Scientist: The target is the cellobiose-specific IIA component of the PTS system from Enterobacterales.

Target sequence: MDVFIHISWRAQMFNETSYEELVMGLIVNAGQCKSCAFKALQEARKGNYPASSEQMEASKQAAKAAHAIQTRLIEYDEGEGKIPVHLIMVHAQDHLMTAMLAQELIQEMIALNFPDIR

Starting minibinder sequence: SEQERKDDALMAFLRRVLERFAKGVALIESRLSPEERREFTESLRRALEETIGVLREGGGSAEAARRLREVYDEVMG

Colleague: All structures and effects on binding here are computed estimates, untested by experiment.

Scientist: Is L14A in the binder harmful or helpful?

Colleague: Helpful, the predictions suggest. The starting design has no reliable placement on the target, whereas this variant docks with A14, in helix 1, just grazing target L105. A smaller side chain may let the helix settle closer, though there are no earlier contacts to compare. L14A becomes the baseline.

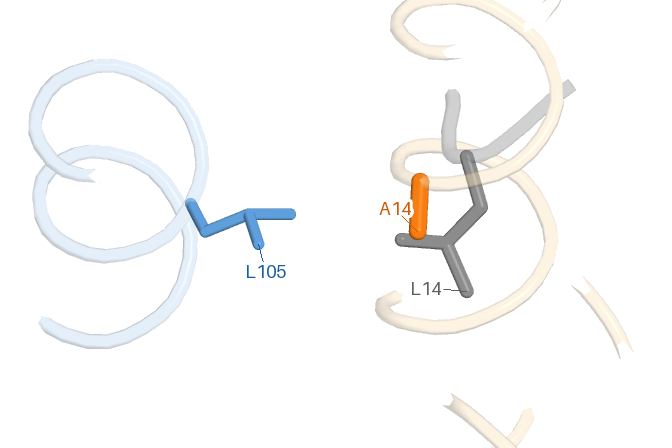
L14A beside target L105, with the old side chain in gray, the new one in orange and the target residue in blue. Only one of the repeated predictions is pictured each time, with dashes for its possible hydrogen bonds; the discussion ignores those that don't recur across predictions.

Scientist: Does L10Y weaken the interaction between the binder and the target?

Colleague: Yes, it weakens the predicted interaction severely. Binder L10, in helix 1, rests against target E108, and with tyrosine there the binder has no convincing placement. The rigid ring may be too bulky for this spot. The baseline keeps leucine.

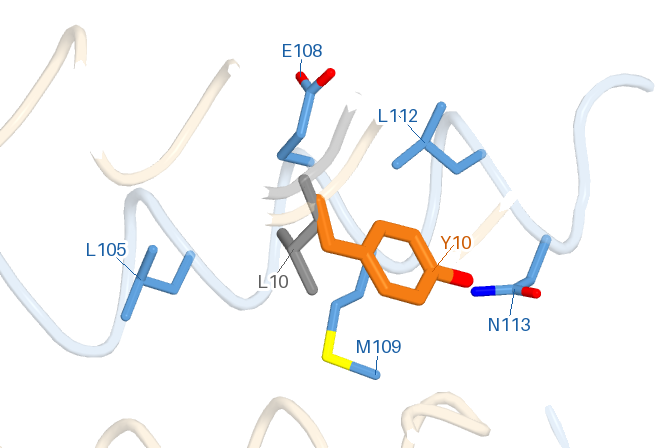
L10Y laid onto the earlier design's pose, with target L105, E108, M109, L112 and N113.

Scientist: Gain, loss or no change from R20H/E39L?

Colleague: A large predicted loss. Binder R20, in helix 1, forms a salt bridge with target E104, while E39, in helix 2, only brushes target L87 and D94. The variant no longer docks reliably. Histidine is shorter and mostly uncharged, so it would sustain that bridge poorly, but the effects of the two edits can't be separated. Neither is kept.

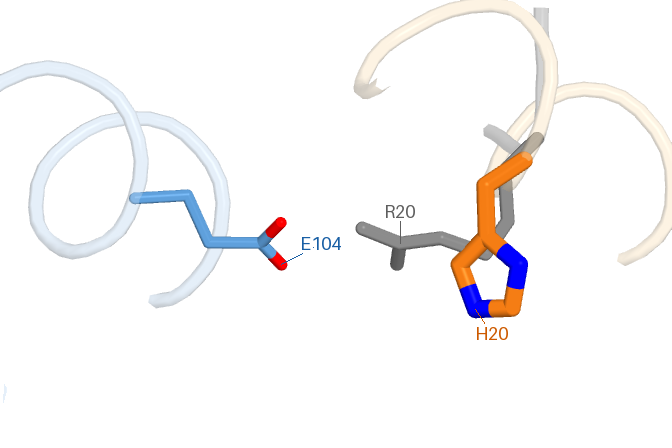
R20H laid onto the earlier design's pose, with target E104.

Scientist: Give a verdict on K6Q/T51V: tighter, looser, or same binding?

Colleague: Much looser, as modeled. Binder K6, in helix 1, lightly touches target L112 and N113, and T51, in helix 2, sits against target A102 and L105. The edits remove a charge and a hydroxyl, and the binder's position becomes uncertain. The old contacts don't explain so large a drop. The baseline stands.

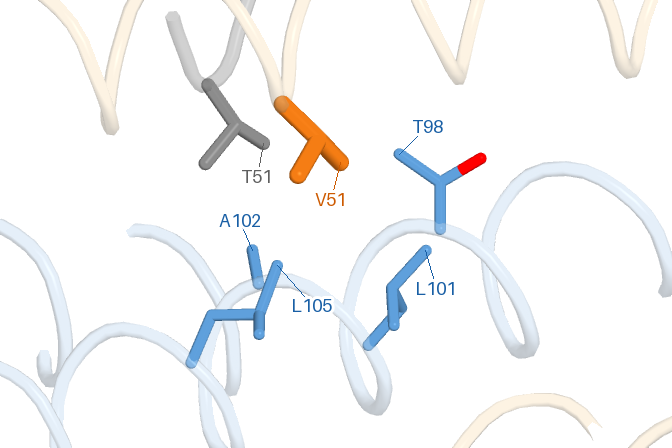
T51V with target T98, L101, A102 and L105.

Scientist: Assume F13V is introduced. Is binding predicted to drop?

Colleague: No, it's predicted to rise sharply. Binder F13, in helix 1, lies against target E104 and E108. Valine keeps both and adds target L105, and the whole binder shifts. Its K6 now rests on target L112 and hydrogen-bonds to N113, and its A9 meets target E108. In exchange, binder F21, T51 and L55 lose their packing on target L101, L105 and M109, respectively. Removing the ring plausibly lets helix 1 seat better. F13V joins the baseline.

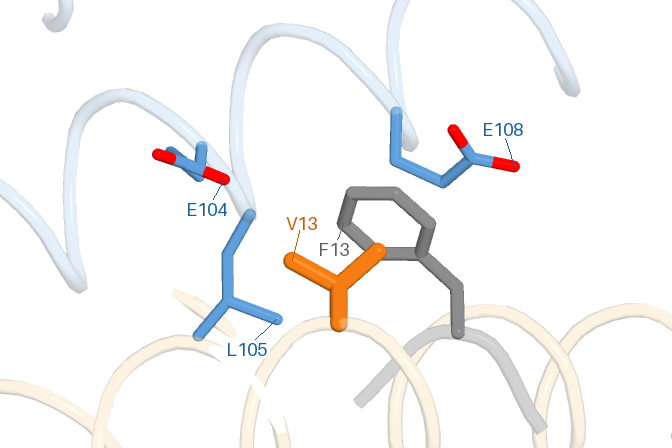
F13V with target E104, L105 and E108.

Scientist: Say what E57L does to the interaction with the target.

Colleague: Nothing notable; the predicted interaction holds. Binder E57, in helix 2, contacts target F38 and makes a backbone hydrogen bond to target R45. Leucine preserves both, which is unsurprising for a backbone bond, and also reaches target L41. That extra nonpolar contact brings no clear benefit, so E57 stays.

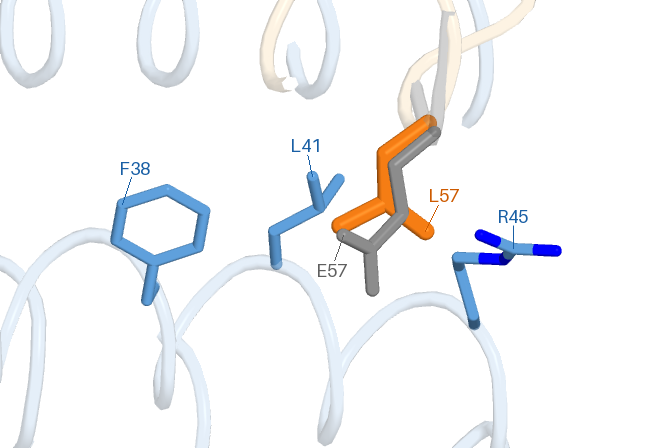
E57L with target F38, L41 and R45.

Scientist: Is F40Y harmful or helpful?

Colleague: Neither, going by the prediction. Binder F40, in helix 2, leans on target V90 and D94, while tyrosine retains only V90. The ring they share may do most of the work, with the hydroxyl adding little. The edit isn't carried forward.

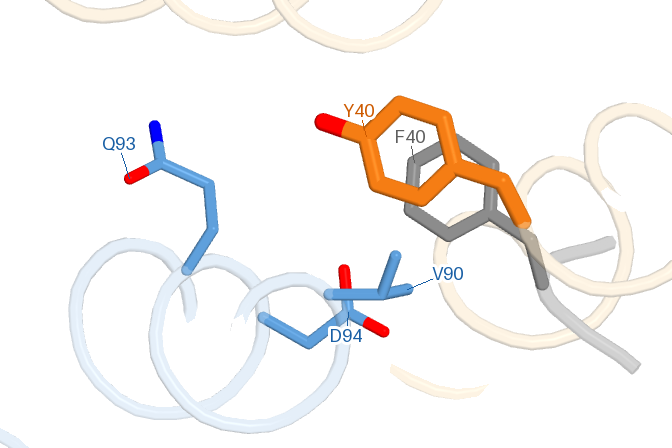
F40Y with target V90, Q93 and D94.

Scientist: Does E39Q weaken the interaction?

Colleague: No, the modeled interaction is essentially unaffected. Binder E39 now sits against target L87, and glutamine, similar in size but neutral, only skims it. The negative charge at this helix 2 position seems dispensable. The baseline is unchanged.

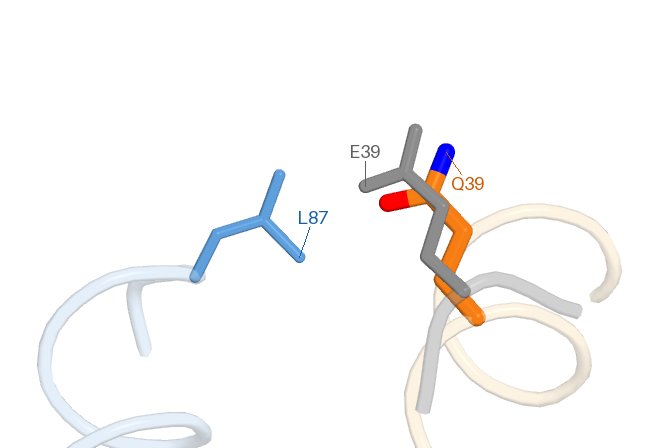
E39Q with target L87.

Scientist: Gain, loss or no change from F21M/F40I?

Colleague: A predicted loss. Binder F21, in helix 1, spans target L96, M97 and M100, but methionine holds only M97. In helix 2, isoleucine scarcely reaches target V90 and D94, where F40 rests. Binder A9, V17 and L18 also lose their packing on target E108, M100 and L101, respectively. Removing both rings seems to thin the interface, though neither edit can be blamed alone. Both are set aside.

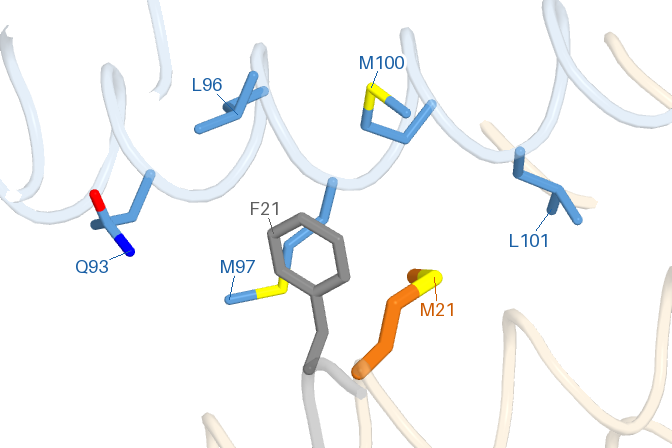
F21M with target Q93, L96, M97, M100 and L101.

Scientist: Give a verdict on G60M: tighter, looser, or the same?

Colleague: Tighter, by prediction. G60, in a binder loop, has no lasting contact with the target, whereas methionine reaches target M109. Nearby, binder L55 gains target L105 and I106, and binder T51 trades target L101 for A102. Binder A9 leaves target E108, and binder E50 loses its salt bridge with target K34. The added hydrophobic packing probably outweighs those losses. G60M enters the baseline.

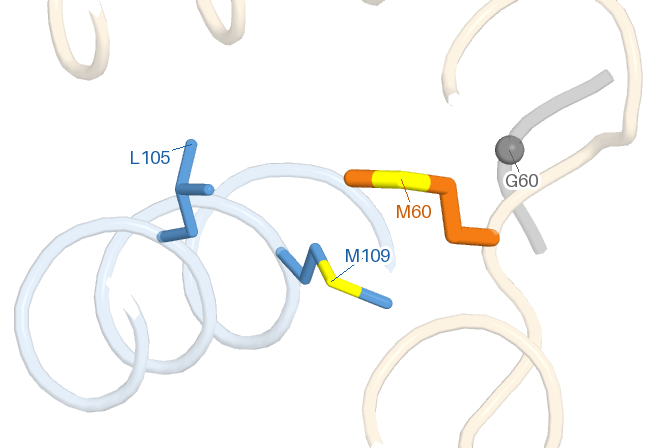
G60M with target L105 and M109.

Scientist: Assume A14L is introduced. Is binding predicted to drop?

Colleague: Yes, it's predicted to drop. Binder A14 only grazes target L101 and L105. The restored leucine presses on L101, and the bridge from binder E50 to target K34 returns, but binder L10 comes off target L105. As in the starting design, bulk at position 14 seems to hinder the fit of helix 1, even when it makes a contact of its own. Alanine stays.

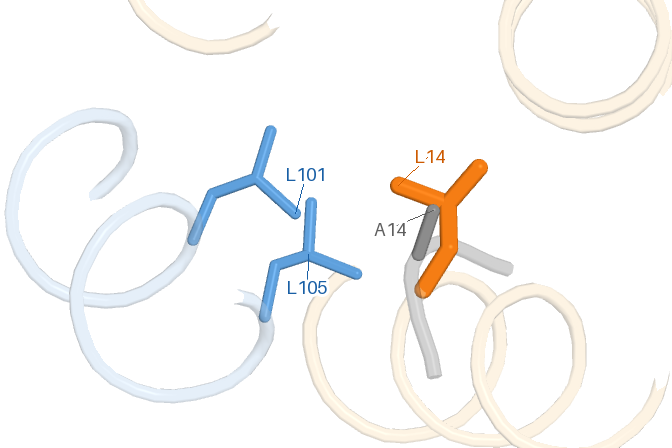
A14L with target L101 and L105.

Scientist: Say what R20N/F21W does to the interaction.

Colleague: Nothing notable; it's expected to hold. Asparagine gives up the salt bridge from binder R20 to target E104 and finds no steady partner. Next door, tryptophan keeps phenylalanine's contacts with target L96, M97 and M100 and adds Q93, while binder A47 loses target T98. The larger ring might offset the lost bridge, or both changes might matter little. Neither is adopted.

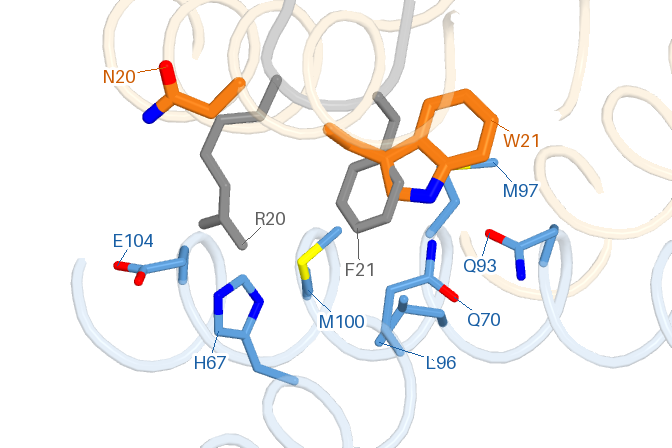
R20N/F21W with target H67, Q70, Q93, L96, M97, M100 and E104.

Scientist: Is F21T harmful or helpful?

Colleague: Neither, according to the model. Threonine keeps target M97 but lets go of L96 and M100, so the contacts alone don't explain the level result. A ring appears optional at binder position 21. That hints that the F21M/F40I loss owes more to F40I or to the combination, although the baseline differs. F21 remains.

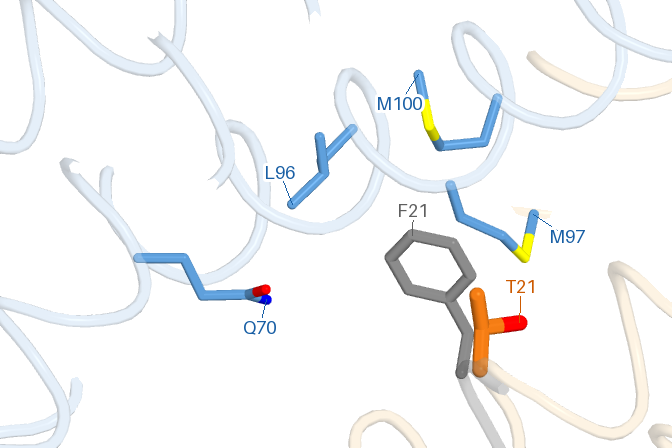
F21T with target Q70, L96, M97 and M100.

Scientist: Does R20Y/M60W weaken the interaction?

Colleague: Yes, it's predicted to weaken it. Tyrosine exchanges the salt bridge with target E104 for packing against target M100. In the loop, tryptophan keeps methionine's contact with target M109 and adds L105, which binder L68 loses. Binder F21 and F40 also gain target Q93, and binder Y72 gains target M97. These extra contacts don't account for the decline, which could reflect the missing bridge, crowding at the loop, or both. The baseline stands.

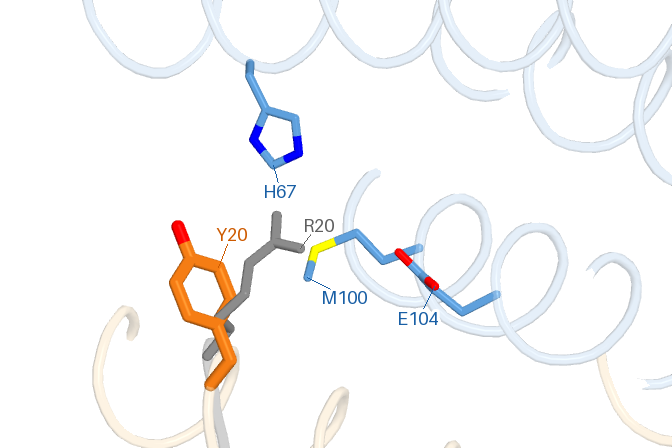
R20Y with target H67, M100 and E104.

Scientist: Gain, loss or no change from T51L/V54R?

Colleague: A predicted gain. Binder T51 hydrogen-bonds to target K34 and touches A102. Leucine gives up that bond but nestles among target F38, T98, L101 and A102. A turn along helix 2, arginine lies against target F38, as valine does. Elsewhere, binder R20, F21 and R31 gain packing on target M100, Q93 and D77, while binder R31, A47 and L55 lose target V85, T98 and L105, respectively. Leucine filling a largely nonpolar patch is a plausible cause, but no variant isolates it. Both edits join the baseline.

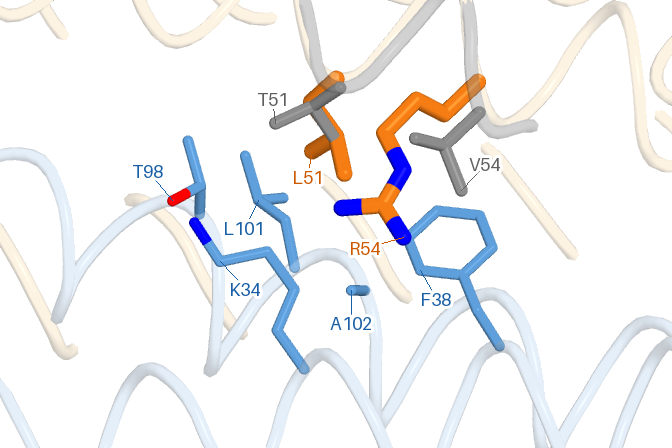
T51L/V54R with target K34, F38, T98, L101 and A102.

Scientist: Give a verdict on L10I: tighter, looser, or same binding?

Colleague: About the same, as computed. Binder L10 now contacts target L105, E108, M109 and L112, and isoleucine retains only M109 and L112. An aliphatic side chain of this size seems sufficient even with different branching. L10 stays.

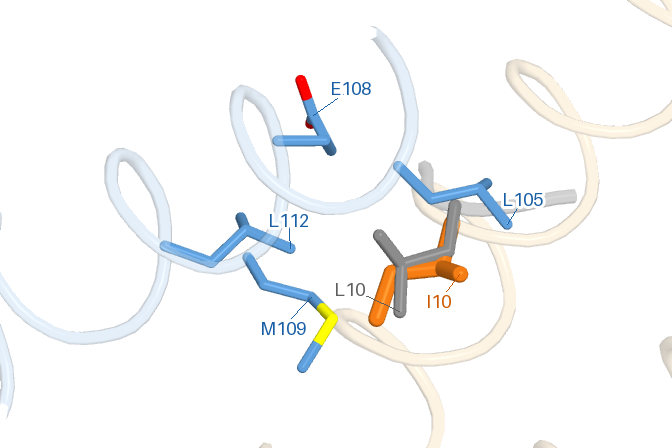
L10I with target L105, E108, M109 and L112.

Scientist: Which design ranks best overall?

Colleague: The one carrying F13V/L14A/T51L/V54R/G60M. It's predicted to bind far better than the start, with a confidently modeled interface.

Final sequence: SEQERKDDALMAVARRVLERFAKGVALIESRLSPEERREFTESLRRALEELIGRLREGGMSAEAARRLREVYDEVMG

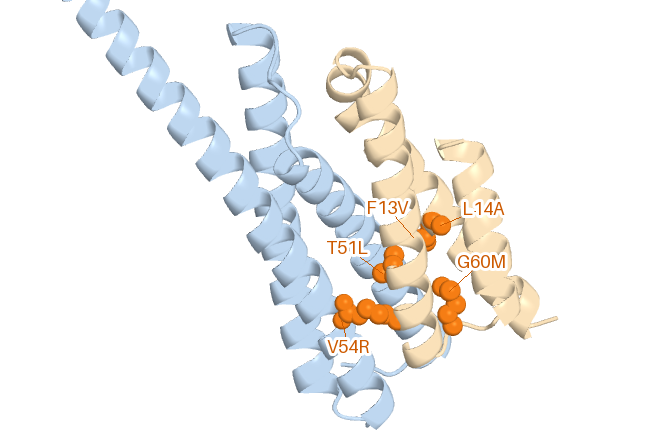
The whole final complex, with the target in pale blue, the binder in pale orange and the side chains that differ from the start as orange spheres.

Scientist: What does this target want from a binder?

Colleague: The predictions favor nonpolar side chains fitted along the target's helical stretch from M97 to L112. In binder helix 1, L10, V13, V17, L18 and F21 cover that surface, and size matters: leucine or isoleucine at 10, a compact valine at 13 and a small alanine at 14. Position 21 is more forgiving.

In helix 2, they favor L51 together with R54 against target F38, and accept phenylalanine or tyrosine at 40. In the loop, methionine at 60 suits target M109. Polar links border this core, joining binder K6 to target N113, R20 to target E104, R31 to target D77 and S43 to target D94, though none is assessed by a single edit.

The predictions argue against tyrosine at 10, phenylalanine at 13 and leucine at 14. They also disfavor R20H/E39L, K6Q/T51V, F21M/F40I and R20Y/M60W, each as a pair. Overall, they favor keeping side chains small where helix 1 appears to lie close to the target, and adding hydrophobic reach where there is room for it.